Changing a minibinder against the toxin CcdB

The starting design is an 82-residue helical minibinder modelled against toxin CcdB from Alphaproteobacteria.

Target sequence: MAVFSVHRIRQTAQRVVVLQYPGLDTGPALMVAPLYPAEAKLELEVVTPRVEIGGEAFLVATHLMAAVHRGDLGAAETSLAAYEYPIAKAINRLFFGI

Starting design: NFDFKRSYKHAQRLAKEIKEEEDEEEKEMLLSMLRAIAAYWAFVKNPEDPKKAVKLHQELASGKIKDPDKLLEILKKIGGLN

Folding the sequences together gives this model.
């Protein structure tokens, strides 16, 4: 399972992105953040970066991240690796305020 | 290695912001950040058993805990901080 890959949760079809964990080797477990269609009411400064998937804007809701078992994820649908910088910035803001 | 002490100092600042915030929607968004920190800490502390992190997230997502000081207590317990 690659960092920044986008999947759906098998049970709910919710789109999620796999996040990078500094220094963590988790084996079967992954931290993911949900992706929601971009809406002003959901947007937080820095913490919910905007990304584009298939021409539609989504927010990466890092403040709603969760741990999931690898088996709960469907097949990879795309990658958000091009958004590494804004996602890393969101994670640093979330956990450290920087 | 994740710097739990540094992250906890930031969590304390978030808790202060939550206490001072008068807008309920903004307060709830700030609480979501604090809950995400707790979920991540639970995951890094028990990476071979992610069900503990999922269970904690579900308990926090219920919204019953609105007091940021109680969330800080949960973080201290997870992180083994004094």
């Amino acid at each position: 399972m690659a960092v920044f890959s986008v999947h759906r949760i098998r049970q709910t079809a919710q789109r999620v992105v796999v996040l990078q964990y500094p220094g963590l080797d988790t084996g079967p477990a992954l931290m993911v953040a949900p992706l929601y269609p971009a809406e002003a009411k959901l947007e937080l400064e820095v913490v919910t970066p905007r990304v584009e998937i298939g021409g539609e804007a989504f927010l990466v809701a890092t403040h709603l991240m969760a741990a999931v078992h690898r088996g709960d994820l469907g097949a990879a649908e795309t990658s958000l690796a091009a958004y590494e910088y804004p996602i890393a910035k969101a994670i640093n803001r979330l956990f450290f305020g920087i | 290695n994740f710097d739990f002490k540094r992250s906890y100092k930031h969590a304390q600042r978030l808790a202060k912001e939550i206490k001072e915030e008068e807008d309920e929607e903004e307060k709830e968004m700030l609480l979501s950040m604090l809950r995400a920190i707790a979920a991540y800490w639970a995951f890094v502390k028990n990476p071979e058993d992610p069900k503990k992190a999922v269970k904690l997230h579900q308990e926090l997502a219920s919204g019953k805990i609105k007091d940021p000081d109680k969330l800080l207590e949960i973080l201290k317990k997870i992180g083994g901080l004094n």

The binder's Phe2 and first helix sit by the target's C-terminal end, around Phe95 and Phe96. Helix 2 runs from target Leu44 past His63 to a largely nonpolar patch containing Tyr21, Met31 and Met65. Helix 3 lies against target Ala29, Ala66 and Ala67.

All structures and shifts in binding are computed predictions, with no measurement to confirm them. Each mutant is made from the current lead, initially the starting design, and compared with it.

1. Applied to the current lead, F2M is predicted to be binding-neutral. Binder Phe2 rests against target Phe95 and Phe96, whereas methionine finds no lasting partner. The ring therefore seems dispensable in this loop, but the change is not kept.

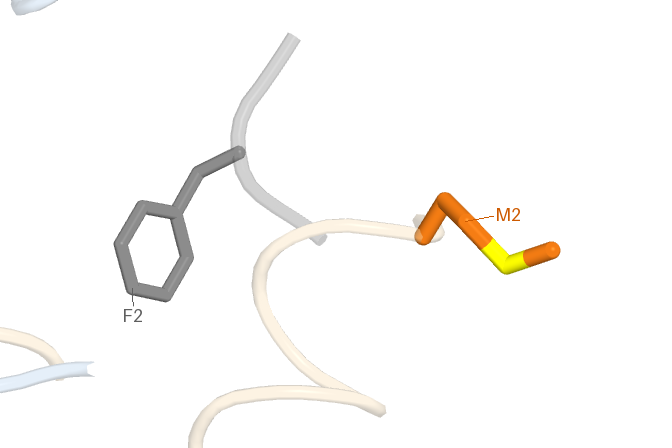
F2M, with the old binder overlaid on the new pose, shows the old side chain in gray and the new in orange, with no target residue (blue in close-ups) near enough to draw. In every panel, a dashed line is a polar contact in that particular model; the description keeps to bonds found in a majority of the models.

2. D3F+Y40L seems to diminish predicted affinity sharply. Binder Asp3 only grazes target Phe96, but binder Tyr40 nestles among target Tyr21, Met31, Met65 and Phe95. The mutant cannot be placed reliably. Leucine may be too short to span that patch, though neither change is tested alone.

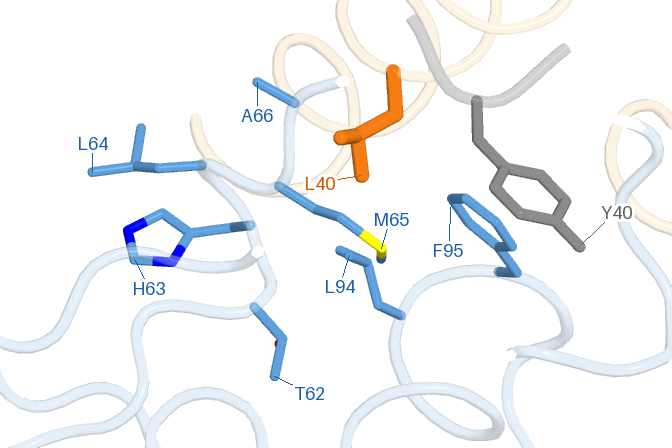
Y40L is shown with target residues including His63, Met65, Leu94 and Phe95.

3. The computed verdict on F2L is reduced binding. Like methionine, leucine gives up target Phe95 and Phe96, so that loss alone cannot explain the result. Here binder Arg6 also leaves target Phe96, and binder Tyr40 leaves target Met65, which may account for the difference.

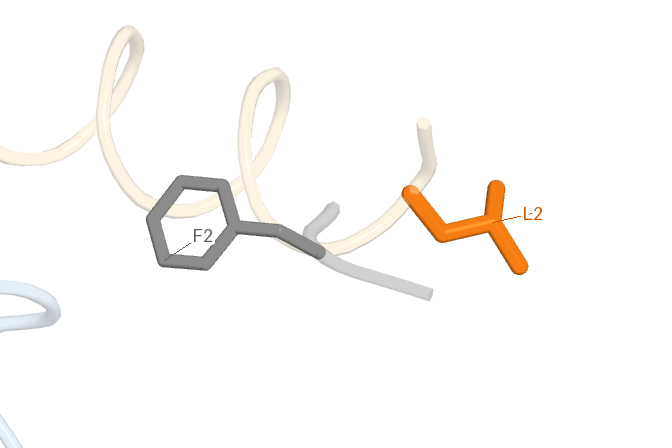
F2L is shown with the old binder overlaid on the new pose and no target residue within drawing range.

4. Relative to the current lead, F43R makes the modelled interaction much weaker. Binder Phe43, in helix 2, lies against target Leu24, Thr26, Ala29, Leu30, Met31 and Ala67. Arginine yields no dependable pose, probably because this mostly nonpolar surface cannot compensate for burying a charge.

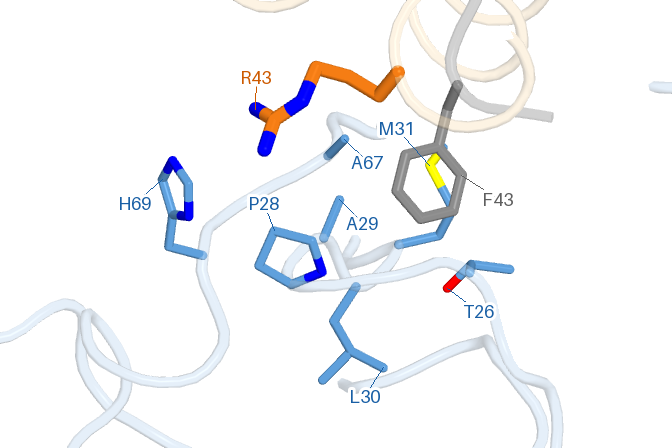
F43R is shown with target residues including Thr26, Ala29, Met31 and Ala67.

5. With A53L, predicted binding comes out weaker than for the current lead. Binder Ala53, in helix 3, has no persistent target contact, and the mutant's placement is uncertain. A larger side chain might crowd its neighbours, but the contacts do not explain the loss.

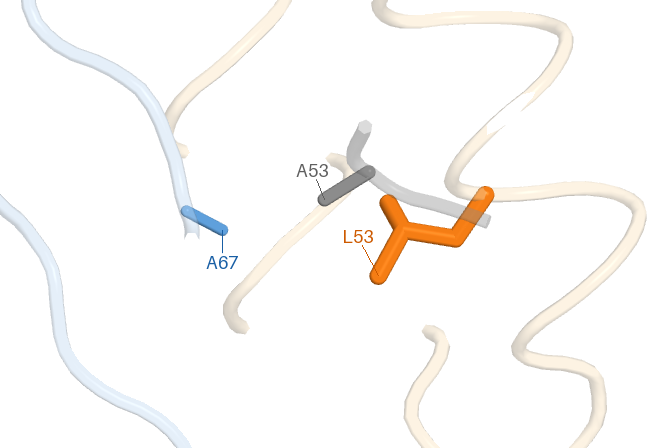
A53L is overlaid on the earlier pose beside target Ala67.

6. Applied to the current lead, H57R strongly disfavors binding in the prediction. Binder His57, in helix 3, touches target Ala66, while the arginine mutant has no well-defined position. A long, charged side chain may fit poorly so close to the target's strand.

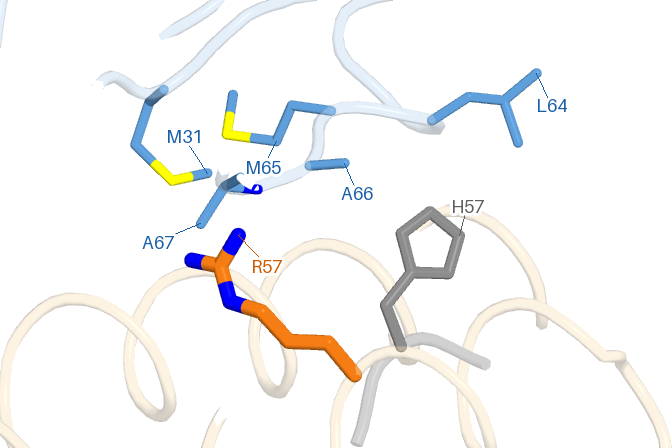
H57R is overlaid on the earlier pose near target Met31, Met65, Ala66 and Ala67.

7. D3N+S7H seems to cut predicted affinity greatly. Binder Ser7, in helix 1, hydrogen-bonds to the backbone of target Phe95 and touches Phe96, which binder Asp3 merely brushes. No trustworthy pose emerges. Histidine could disrupt that close approach, although the changes cannot be separated.

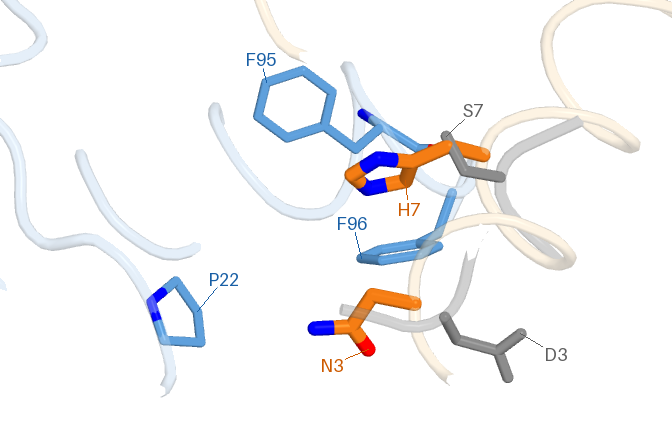
D3N+S7H is overlaid on the earlier pose with target Pro22, Phe95 and Phe96.

8. The computed verdict on M33R is greatly reduced binding. Binder Met33, in helix 2, makes a hydrophobic contact with target Leu94. Arginine leaves the complex poorly defined, suggesting that this spot needs a nonpolar partner.

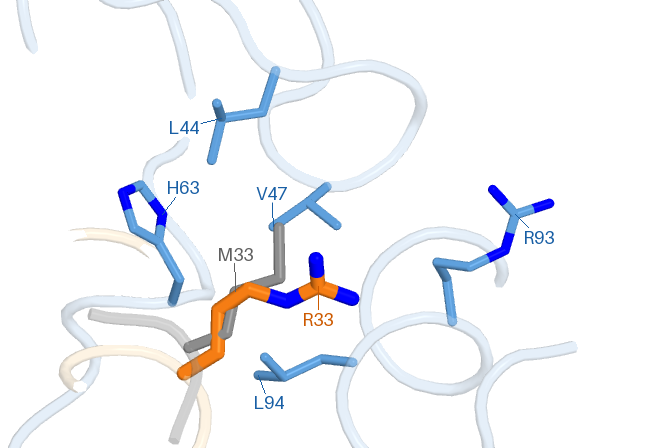
M33R is shown with target Leu44, Val47, His63, Arg93 and Leu94.

9. Relative to the current lead, S32R+V54A makes the predicted interaction far weaker. Binder Ser32 skims target His63 and Leu64, and binder Val54 rests on target Ala67. The mutant has no reliable pose. Added bulk and charge in helix 2, lost packing in helix 3, or both could be responsible.

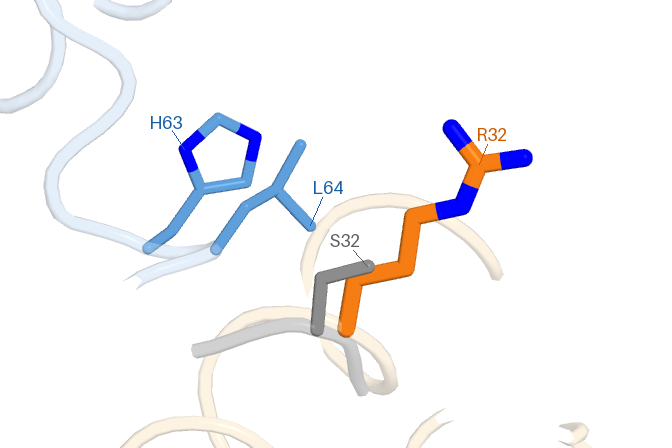
S32R is overlaid on the earlier pose beside target His63 and Leu64.

10. With S7A, modelled binding comes out far weaker than for the current lead. Alanine lacks the hydroxyl of binder Ser7, the likely source of its hydrogen bond to the target's Phe95 backbone, and the pose becomes uncertain. So large an effect from so small a change suggests that this bond matters.

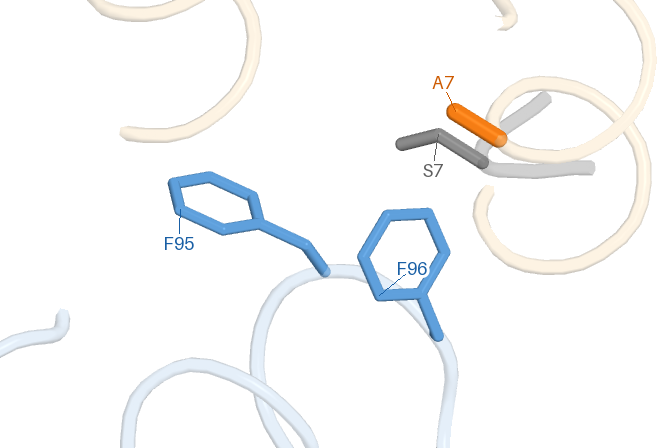
S7A is overlaid on the earlier pose with target Phe95 and Phe96.

11. Applied to the current lead, S7M is predicted to disfavor binding. Methionine lies against target Phe95 and Phe96 but loses the backbone hydrogen bond. Its nonpolar surface may repay part of that cost, which would explain a milder loss than with alanine.

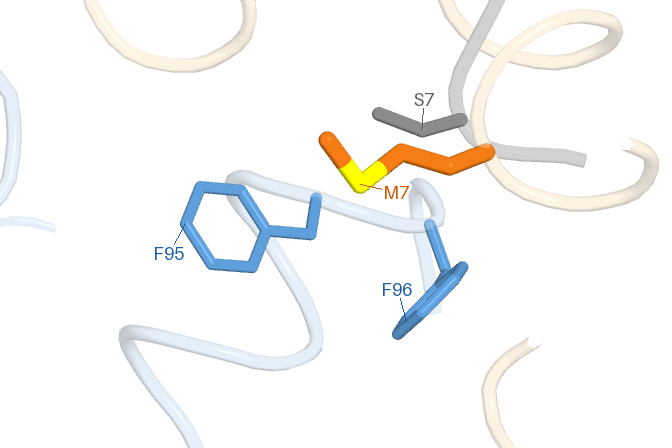
S7M is shown beside target Phe95 and Phe96.

12. F2Y+S7N seems to diminish computed affinity severely. Both original binder residues meet target Phe95 and Phe96, and their replacements give no settled pose. Asparagine can form hydrogen bonds, but perhaps not with serine's geometry. The tyrosine may also contribute.

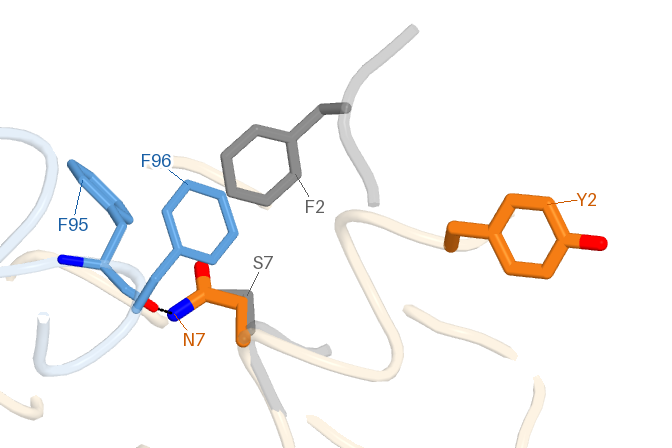
F2Y+S7N is shown with target Phe95 and Phe96.

13. The predicted verdict on M29F is greatly improved binding. In helix 2, binder Met29 touches only target Leu44, whereas phenylalanine reaches target Leu42, Glu45, Val47, Thr48 and His63. Binder Glu25 gains a salt bridge with target Lys41, and binder Val54 meets target His69, although binder Glu26 approaches the like-charged target Glu45. The gain may reflect the ring's broader packing, these surrounding adjustments, or both. This mutant becomes the current lead.

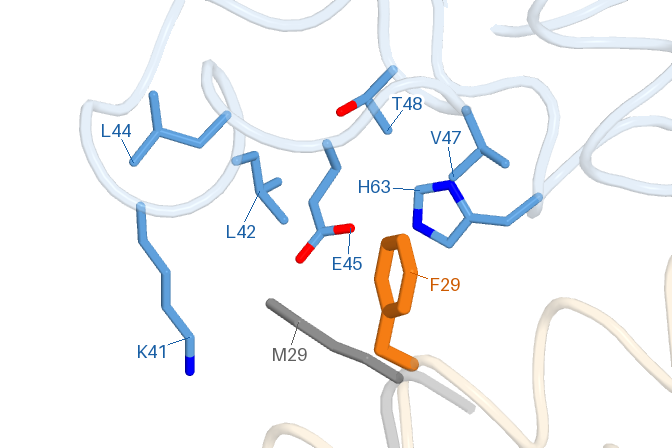
M29F is shown with target residues including Leu42, Leu44, Glu45, Val47 and His63.

14. Relative to the current lead, V44I+P47K makes the modelled interaction stronger. Binder Val44 rests on target Leu24, which isoleucine only grazes. In the following loop, binder Pro47 has no stable contact, while lysine hydrogen-bonds to the backbone of target Gly23. Packing also shifts elsewhere, with binder Ala36 reaching target Leu94. The new bond may help, but neither change can be credited alone. Both are carried forward.

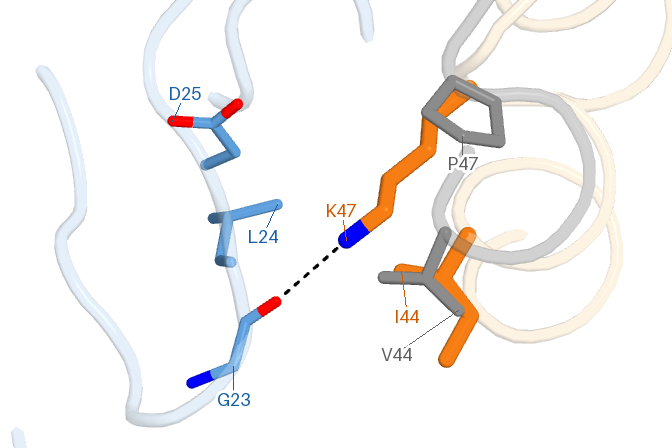
V44I+P47K is shown with target Gly23, Leu24 and Asp25.

15. With F43K, predicted binding comes out much weaker than for the current lead. Binder Phe43 covers target Leu24, Ala29, Met31 and Ala67, and the lysine mutant cannot be placed with confidence. As with arginine, a positive charge seems ill suited to this patch.

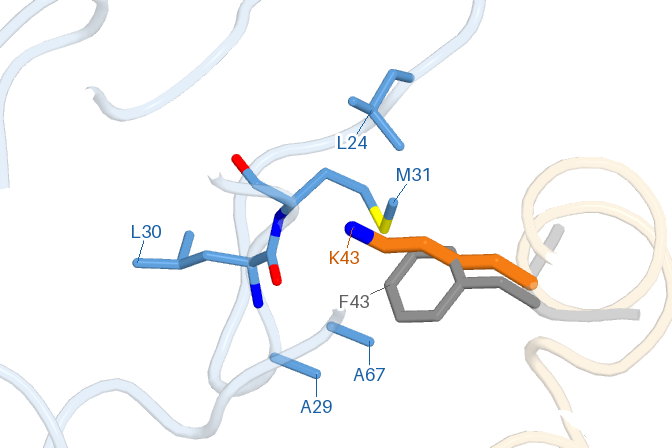
F43K is overlaid on the earlier pose with target Leu24, Ala29, Met31 and Ala67.

16. Applied to the current lead, H57S favors binding in the model. Binder His57 by now touches target Met31, Ala66 and Ala67 and hydrogen-bonds to the Ala67 backbone. Serine keeps only the Ala67 contact and bond. Its smaller size may let helix 2 settle, since binder Ser32 and Tyr40 regain target His63 and Met65, respectively, though some packing elsewhere is lost. The change is kept.

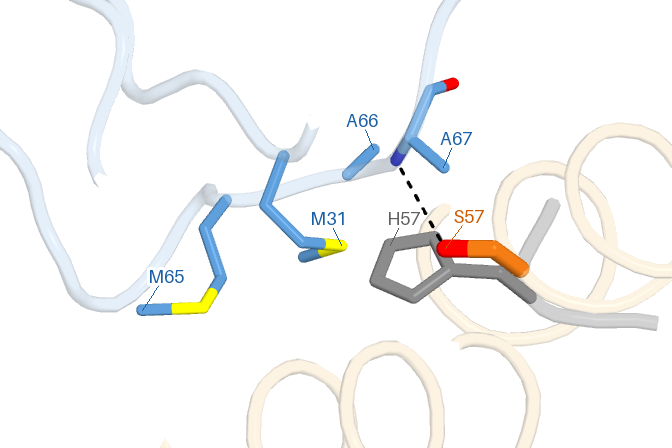
H57S is shown with target Met31, Met65, Ala66 and Ala67.

17. F29S seems to leave predicted affinity intact. Binder Phe29 contacts target Glu45, Val47 and His63, while serine meets only target Leu44. The contacts do not explain this tolerance, which suggests that the ring is not essential once the later changes are present. The lead retains phenylalanine.

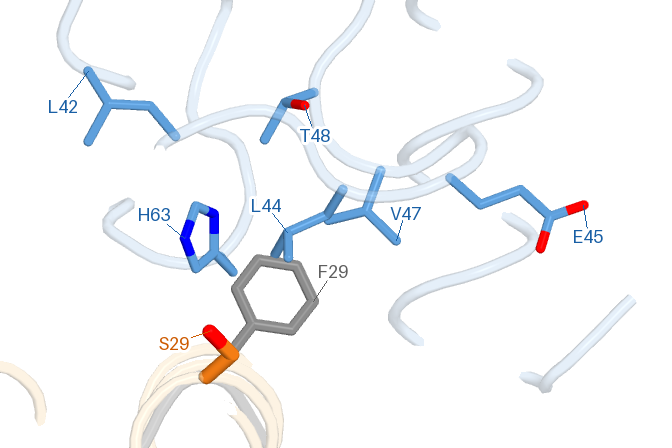
F29S is shown with target residues including Leu44, Glu45, Val47 and His63.

18. The computed verdict on R13F is essentially unchanged binding. Binder Arg13, in helix 1, hardly reaches target Phe96, and phenylalanine makes no lasting contact. Binder His10 loses its hydrogen bond to the target's Leu94 backbone at no evident cost. Position 13 appears peripheral, and the change is not kept.

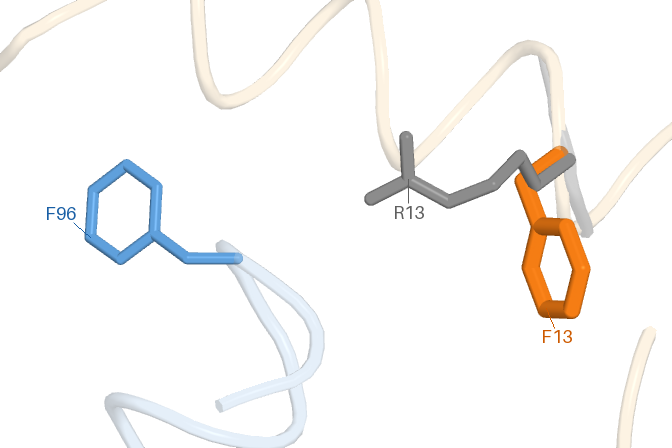
R13F is shown beside target Phe96.

The best design overall is mutant 16, which carries M29F+V44I+P47K+H57S. It is predicted to bind far better than the starting design, with a confidently modelled interface.

Final design: NFDFKRSYKHAQRLAKEIKEEEDEEEKEFLLSMLRAIAAYWAFIKNKEDPKKAVKLSQELASGKIKDPDKLLEILKKIGGLN

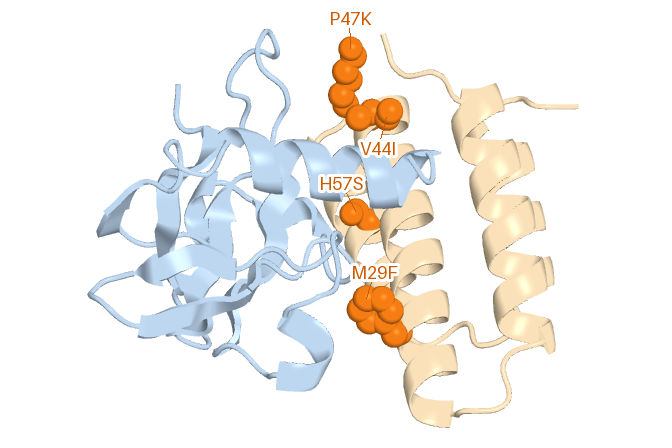
The final complex shows the target in pale blue and the binder in pale orange, with side chains that differ from the start as orange spheres.

Against this target, the predictions favor a nonpolar face on helix 2, flanked by hydrogen bonds to the target's backbone. Binder Phe43 covers target Ala29, Leu30, Met31 and Ala67, and binder Met33 meets target Leu94. Binder Tyr40 spans target Tyr21, Met31, Met65 and Phe95, though support for its ring comes only from a paired change.

On the flanks, they favor serine at binder positions 7 and 57, bonding to the backbones of target Phe95 and Ala67, respectively. Binder His10 adds backbone bonds at target Arg93 and Leu94. Phenylalanine is preferred to methionine at binder position 29, although serine does about as well in the final background. Binder Ile44 and Lys47 are favored as a pair, even though neither holds a steady contact in the final model.

The predictions argue against positive charge at binder positions 33 and 43, arginine at 57, leucine at 2 or 53, and any of the tested replacements for Ser7.